# Editing a minibinder against a DUF7352 domain-containing protein

Target, DUF7352 domain-containing protein: MKVFKYPLEVRSNVLTVPFGAQILSVGQQNGQLCLWALVEPDARDVQIEITVVGTGWDIKGSLADFVDGFLGTVQVGAFVWHVFDTTMGAPHE

Starting binder: SYEEIFLKLLKSLGEEAKEVEELSRKNPEVRRLVRNYLEKYADSFYPSDLFQFFSKRFRKRGDLKVAEAFEKALKKALKTEDETKKLWEELKKQ

In silico complex, binder last:
């Protein structure tokens, strides 16, 4: 197994990760918002969806689904970002 | 509907998937979540993707009986991964 790093952008991200990937943490590295996951590198690819929002932003969708998917809050400079696994995300993006 | 097709897949997986079948029919939250997952991913997924995702999600929530049901179905689907994927693709064509 290895820890892989995935850069994240604000709002929607579709990531291709090895099957069985376990999200360990979200944070920043050199001002870049990132996600780290423990993975089996040889496993087949699967897609996950990660959504990044700022404090006070309007969020559409199910409250329960967002709470279940919450990964963490990261300060990057003057901005505070909230990161969610939205693979189950609202059908209405 | 993908829900009906998924229930047929679960019956074909047998005893190891029986609890997931019951949850998908009778538990409103599980039914909603499975429906939403299928609407979004069923065209290109492996059924094991669904089982892995929900086992992790329900374990994080602390619903261990539900998580264990999905883990049991996952183990079966992984033993027969290519066959399970092919069956899903065939059932979609009906």
């Amino acid at each position: 197994m290895k820890v892989f790093k995935y850069p994240l952008e604000v709002r929607s991200n579709v990531l291709t990760v090895p099957f069985g990937a376990q999200i360990l943490s979200v944070g920043q590295q050199n001002g870049q918002l990132c996600l780290w996951a423990l993975v089996e590198p040889d496993a087949r690819d699967v897609q996950i969806e990660i959504t990044v929002v700022g404090t006070g932003w309007d969020i559409k969708g199910s409250l329960a689904d967002f709470v279940d998917g919450f990964l963490g809050t990261v300060q990057v400079g003057a901005f505070v970002w909230h990161v969610f696994d939205t693979t189950m995300g609202a059908p209405h993006e | 509907s993908y829900e009906e097709i998924f229930l047929k897949l679960l019956k074909s997986l047998g005893e190891e998937a029986k609890e997931v079948e019951e949850l998908s029919r009778k538990n409103p939250e599980v039914r909603r979540l499975v429906r939403n997952y299928l609407e979004k991913y069923a065209d290109s997924f492996y059924p094991s993707d669904l089982f892995q995702f929900f086992s992790k999600r329900f374990r994080k929530r602390g619903d261990l009986k539900v998580a264990e049901a999905f883990e049991k179905a996952l183990k079966k689907a992984l033993k027969t991964e290519d066959e399970t994927k092919k069956l899903w693709e065939e059932l979609k064509k009906q």

All structures and outcomes here are computed predictions for the binding interface, not measurements.

## 1. Positions 49, 53 and 54

With arginine in place of the binder's Asp49, leucine in place of Phe53 and proline in place of Phe54, this mutant is predicted to bind far worse than the starting design, our first reference. It has no reliable docked model. Asp49 forms a salt bridge with target Arg44, and both phenylalanines lie against target Met88. Charge repulsion and a proline disrupting helix 4 are plausible causes, but their effects cannot be separated.

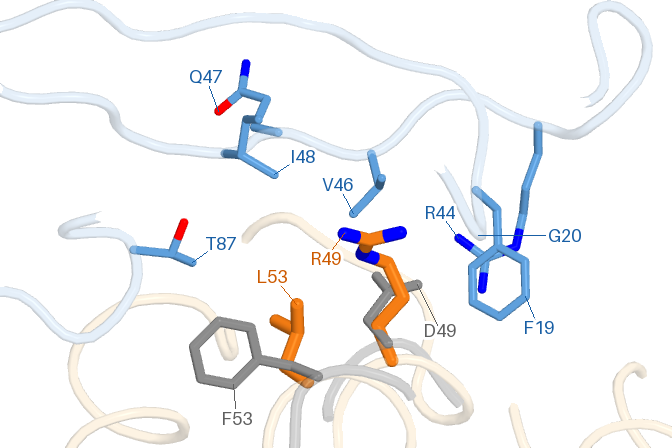
Arginine in place of Asp49 and leucine in place of Phe53, overlaid on the earlier pose near target Arg44, Val46 and Thr87, with old side chains gray, new ones orange and target residues blue. Throughout, dashed lines are the polar contacts of just the one model drawn; only those that persist from model to model count as bonds in the text.

## 2. Position 60

Arginine in place of Lys60 lowers predicted affinity. In the reference, this helix 4 lysine hydrogen-bonds to the backbone of target Asp68 and Phe70, whereas the arginine finds no lasting partner. Keeping the positive charge is apparently not enough in this setting, and the edit is dropped.

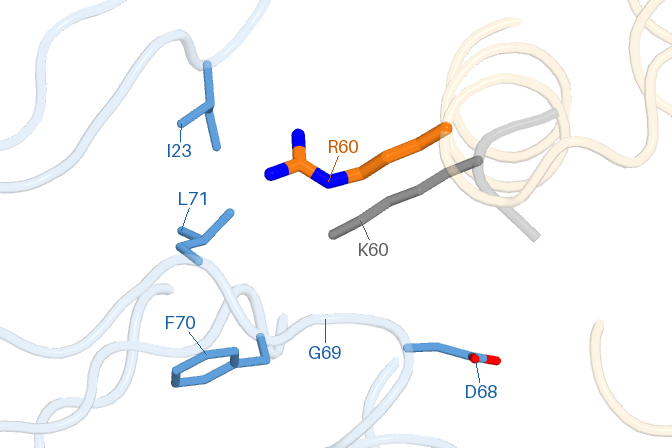
Arginine in place of Lys60, near target Asp68, Gly69 and Phe70.

## 3. Positions 37, 52 and 56

When the reference takes phenylalanine in place of Tyr37, arginine in place of Gln52 and alanine in place of Lys56, predicted binding declines sharply. The original residues meet target Met88, Phe19 and the Ala21 backbone, respectively. Alanine cannot reproduce the lysine's hydrogen bond, but the mutant's placement is too uncertain to single out a cause.

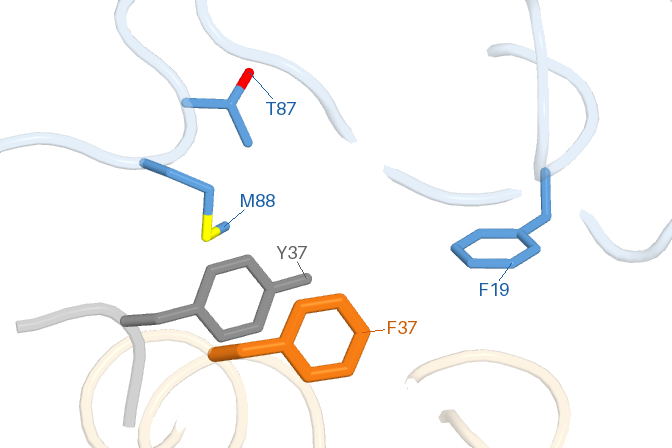
Phenylalanine in place of Tyr37, near target Thr87 and Met88.

## 4. Position 60

Tyrosine in place of Lys60 greatly reduces computed affinity, leaving no dependable model of the complex. A stiff, neutral ring is probably a poor substitute for a flexible, charged side chain reaching the backbone of target Asp68 and Phe70. The reference keeps its lysine.

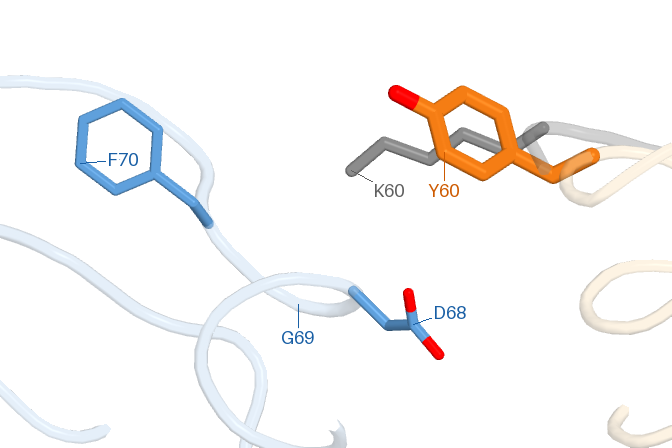
Tyrosine in place of Lys60, near target Asp68, Gly69 and Phe70.

## 5. Positions 41, 49 and 81

The mutant with aspartate in place of Tyr41, alanine in place of Asp49 and tyrosine in place of Glu81 has much lower predicted affinity than the reference. How it would dock is unclear. Binder Asp49 and Glu81 both pair with target Arg44, so these acidic partners vanish together, along with the tyrosine that hydrogen-bonds to the backbone of target Thr87. Any of these losses could contribute.

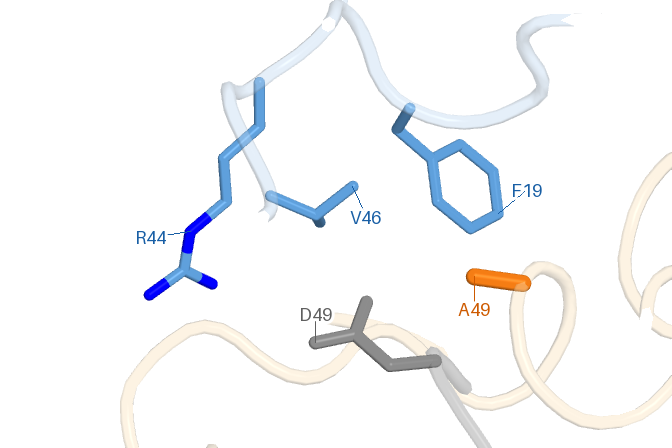
Alanine in place of Asp49, near target Phe19, Arg44 and Val46.

## 6. Positions 32, 37 and 46

Giving the reference tyrosine in place of Arg32, phenylalanine in place of Tyr37 and tryptophan in place of Tyr46 greatly loosens its modelled grip. No convincing complex emerges. Tyrosine cannot keep the salt bridge from binder Arg32 to target Asp65, while the other edits alter rings resting on target Met88 and Arg44. Their separate costs are unknown.

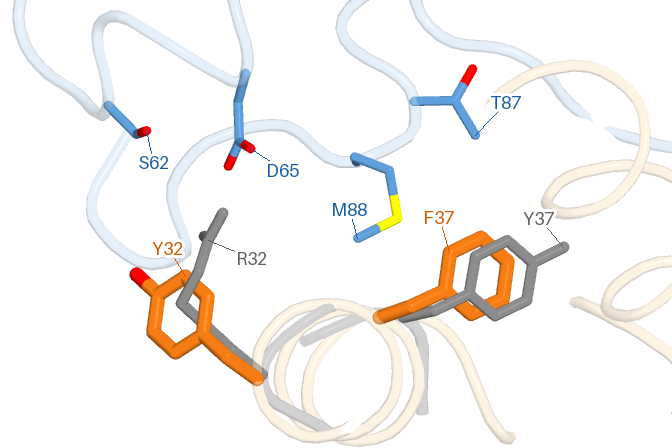
Phenylalanine in place of Tyr37 and tyrosine in place of Arg32, overlaid on the earlier pose near target Asp65, Thr87 and Met88.

## 7. Positions 53, 54 and 57

With isoleucine in place of Phe53, valine in place of Phe54 and histidine in place of Arg57, the mutant is expected to bind about as well as the reference. On helix 4, Ile53 still meets target Thr87 and Met88, Val54 only grazes Met88, and His57 touches both Asp68 and Met88. Binder Asn36 gains contacts along the target's Met88 to Ala90 loop, while Tyr37, Tyr41 and Lys60 each give up an interaction. Gains and losses seem to cancel, and the reference stays.

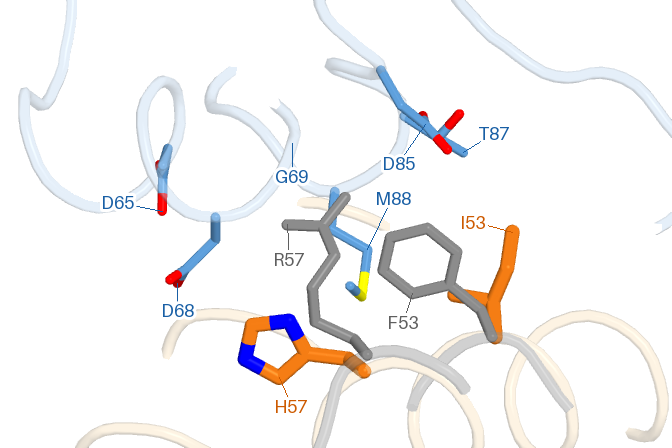
Histidine in place of Arg57 and isoleucine in place of Phe53, near target Asp68, Thr87 and Met88.

## 8. Position 53

Tryptophan in place of Phe53 leaves predicted affinity essentially level. The larger ring keeps target Thr87 and Met88 and also reaches Ile48 and Asp85, while binder Arg57 comes to rest on Met88. The site evidently has room, but extra contact brings no clear benefit, so the edit is not kept.

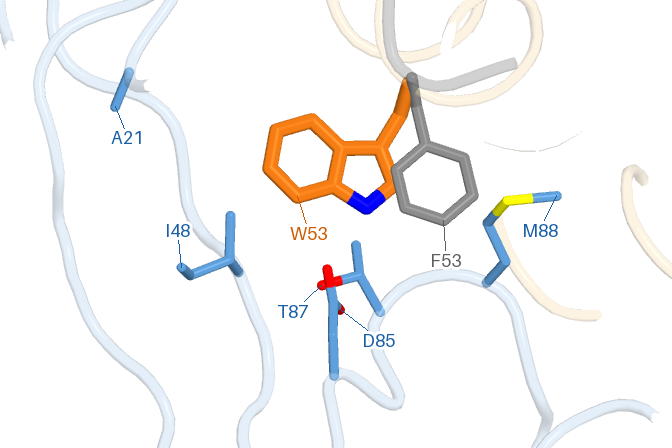
Tryptophan in place of Phe53, near target Ile48, Asp85, Thr87 and Met88.

## 9. Position 40

When phenylalanine is introduced in place of Lys40, modelled binding falls steeply. This helix 3 lysine forms a salt bridge with target Glu49 and hydrogen-bonds to the backbone of Thr86 and Thr87. Phenylalanine can do neither, and the mutant cannot be placed reliably. As this is a lone edit, it suggests that Lys40 is a polar anchor.

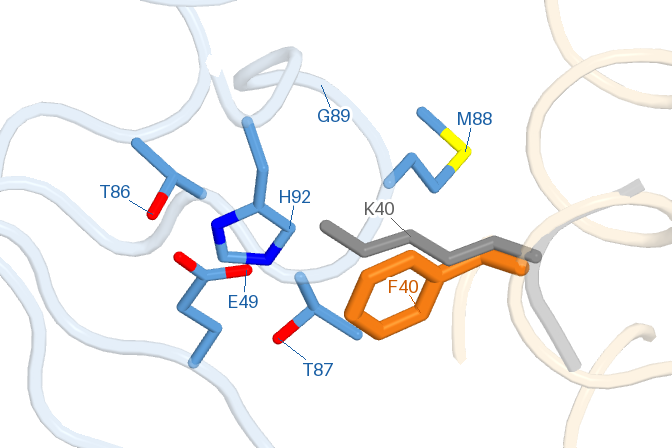
Phenylalanine in place of Lys40, near target Glu49, Thr86 and Thr87.

## 10. Positions 37, 56 and 81

Phenylalanine in place of Tyr37, isoleucine in place of Lys56 and methionine in place of Glu81 together reduce predicted affinity severely. The binding arrangement becomes uncertain. The last two edits remove the groups that bond to the target's Ala21 backbone and Arg44. Phe37 has appeared repeatedly in poorly ranked mutants, but never alone, so its role is unresolved.

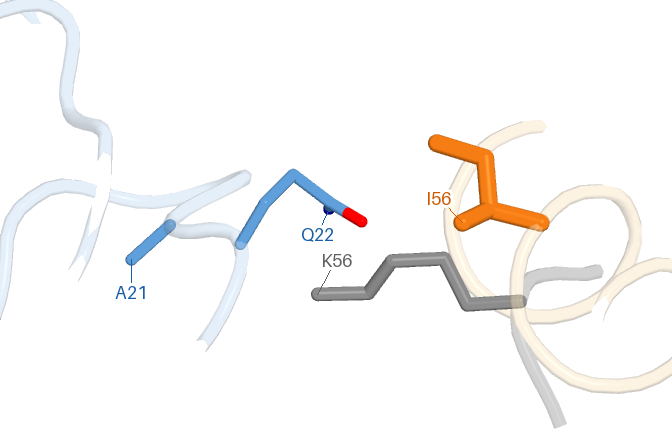
Isoleucine in place of Lys56, near target Ala21 and Gln22.

## 11. Positions 41, 52 and 60

The mutant with serine in place of Tyr41, phenylalanine in place of Gln52 and arginine in place of Lys60 has much higher predicted affinity and becomes the reference. Ser41 gives up the tyrosine's hold on target Thr87. Phe52 covers target Gly20 as well as Phe19, plausibly a better match for this nonpolar patch than glutamine. Arg60 hydrogen-bonds to the backbone of target Val67, Asp68 and Phe70.

Nearby, binder Phe53 gains target Val46 and Ile48, Lys56 switches from target Ala21 to Gln22, and Tyr37 leaves Met88. Arg60 alone was unfavorable, so its effect may depend on its companions, and the gain belongs to the set.

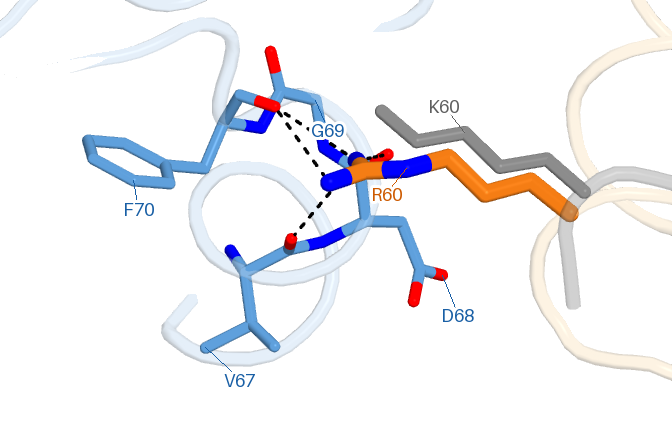
Arginine in place of Lys60, near target Val67, Asp68 and Phe70.

## 12. Positions 40, 52 and 61

Putting leucine in place of Lys40, lysine in place of Phe52 and tryptophan in place of Arg61 leaves the new reference with a far weaker computed grip. No trustworthy docking results. The edits remove the charges that pair with target Glu49 and Asp68, and the ring over target Phe19. The outcome fits a need for Lys40 without isolating it.

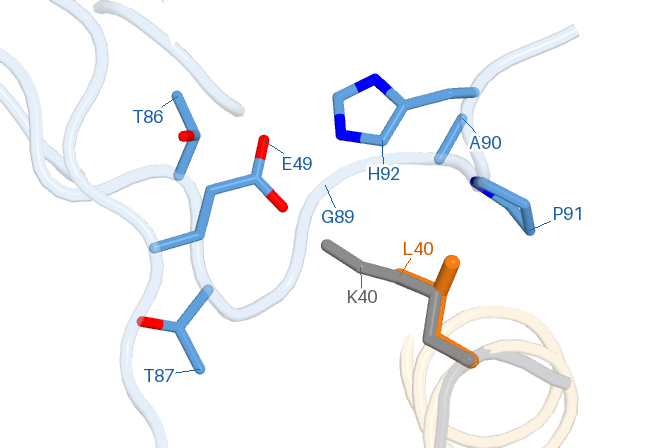
Leucine in place of Lys40, overlaid on the earlier pose near target Glu49, Thr86 and Thr87.

## 13. Position 48

With alanine in place of Ser48, the mutant is predicted to bind better and becomes the reference. This helix 4 position still touches target Phe19 but loses its hydrogen bond to target Arg44. Binder Tyr37 gains target Thr87, and Arg57 trades salt bridges with target Asp65 and Asp68 for a hydrogen bond to the Asp85 backbone. Alanine favors helices and suits an aromatic neighbor, which may outweigh the lost bonds.

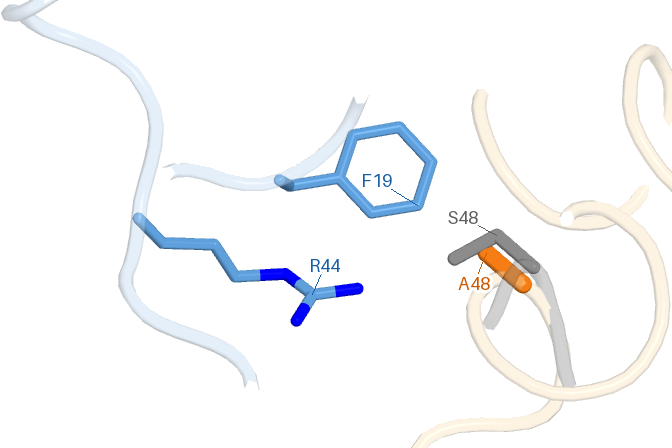
Alanine in place of Ser48, near target Phe19 and Arg44.

## 14. Positions 60, 61 and 74

Tryptophan in place of Arg60, lysine in place of Arg61 and glutamine in place of Leu74 bring predicted affinity down. Trp60 leans on target Val67 and Asp68 but lacks the arginine's backbone hydrogen bonds. Lys61 preserves the salt bridge to Asp68, and position 74 remains at the fringe of target Phe19. Binder Arg57 returns to its earlier acidic partners, and Tyr37 leaves target Thr87. The ring at 60 is a likely cause, echoing tyrosine there, and no edit is retained.

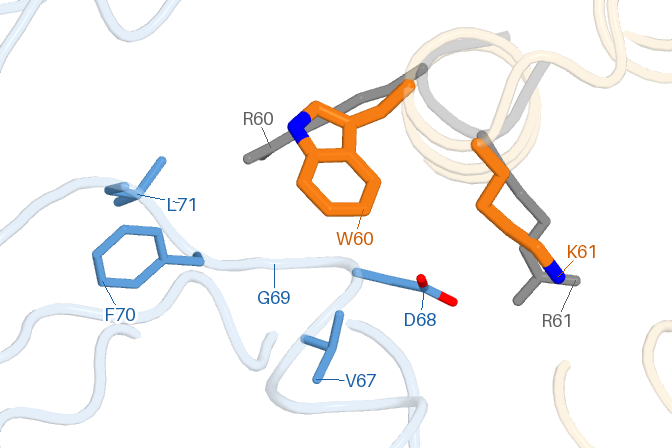
Tryptophan in place of Arg60 and lysine in place of Arg61, near target Val67, Asp68 and Phe70.

## 15. Positions 33, 52 and 53

When the reference receives lysine in place of Leu33, leucine in place of Phe52 and aspartate in place of Phe53, expected binding drops heavily. The model cannot settle on a placement. Binder Leu33 and Phe53 both contact target Met88, so bringing charges to this nonpolar side chain is probably costly. Leu52 may also cover target Phe19 less well.

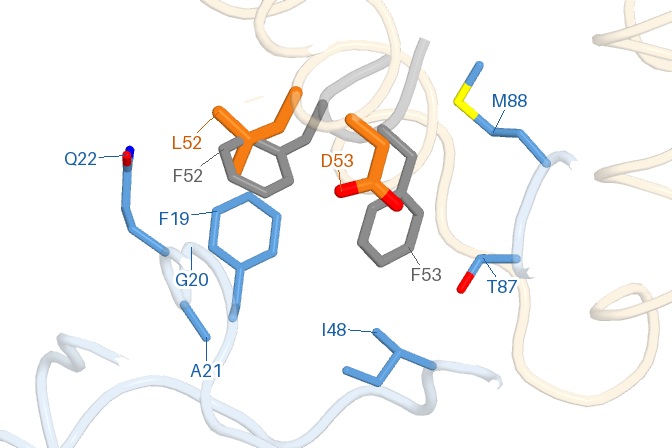
Aspartate in place of Phe53 and leucine in place of Phe52, near target Phe19, Ile48 and Met88.

## 16. Positions 47, 53 and 83

Leucine in place of Pro47, glutamine in place of Phe53 and lysine in place of Glu83 enhance predicted affinity, and all are carried forward. Positions 47 and 83 make no persistent target contact before or after. Gln53 keeps target Thr87 and Met88 but releases Val46 and Ile48. Binder Tyr46 gains target Phe19 and Val46, and Asn36 bonds to the Met88 backbone. Lost are the binder's links from Asp49 to target Arg44, Lys56 to Gln22 and Tyr37 to Thr87. The contacts do not clearly explain the gain.

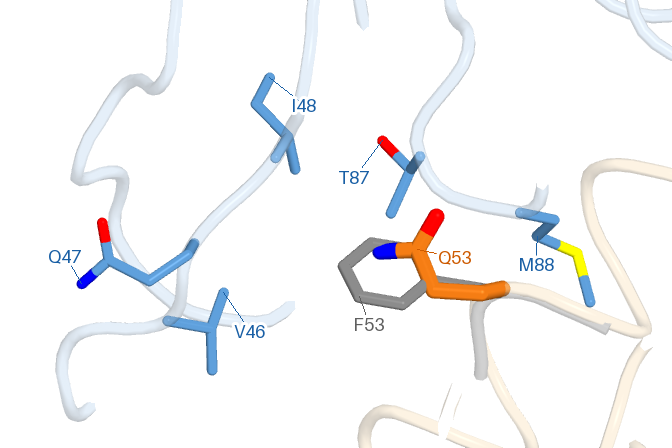
Glutamine in place of Phe53, near target Val46, Ile48, Thr87 and Met88.

## The final design

This last reference is the best overall, predicted to bind far better than the start through a confidently modelled interface. It carries Ser41, Leu47, Ala48, Phe52, Gln53, Arg60 and Lys83.

Final binder: SYEEIFLKLLKSLGEEAKEVEELSRKNPEVRRLVRNYLEKSADSFYLADLFFQFSKRFRRRGDLKVAEAFEKALKKALKTEDKTKKLWEELKKQ

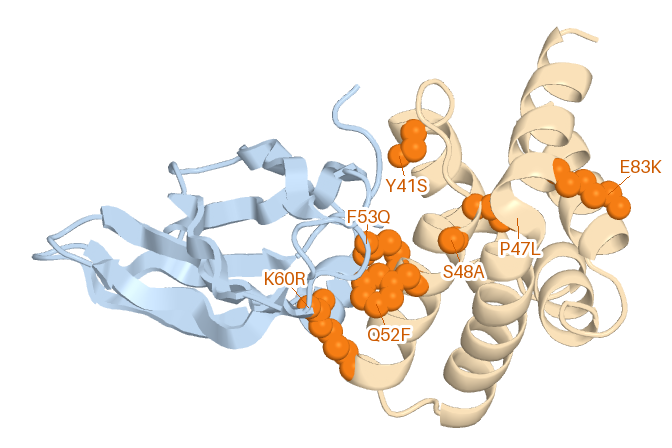
The final complex, with the target pale blue, the binder pale orange and side chains that differ from the start as orange spheres.

## What the target wants from a binder

The predictions favor nonpolar cover for target Phe19, supplied by binder Tyr46, Ala48, Phe52 and Leu78, with alanine preferred over serine at 48. Around target Met88 they favor uncharged side chains at binder positions 33, 53 and 54, with Asn36 bonding to the backbone. Position 53 accommodates several sizes, and even glutamine.

They also favor positive charges facing the target's acids. Binder Lys40 has the clearest support, engaging target Glu49 and the loop backbone from Thr86 to Gly89. In the final model, binder Arg32 and Arg57 pair with target Asp65, Arg57 and Arg61 with Asp68, and Lys56 and Arg60 with Asp85. The choice between lysine and arginine at 60 appears to depend on context.

The predictions argue against nonpolar residues at 40 and aromatic rings at 60. Less certainly, because the edits came in groups, they disfavor charges at 33, 52 and 53, proline at 54, and removing the acids at 49 and 81.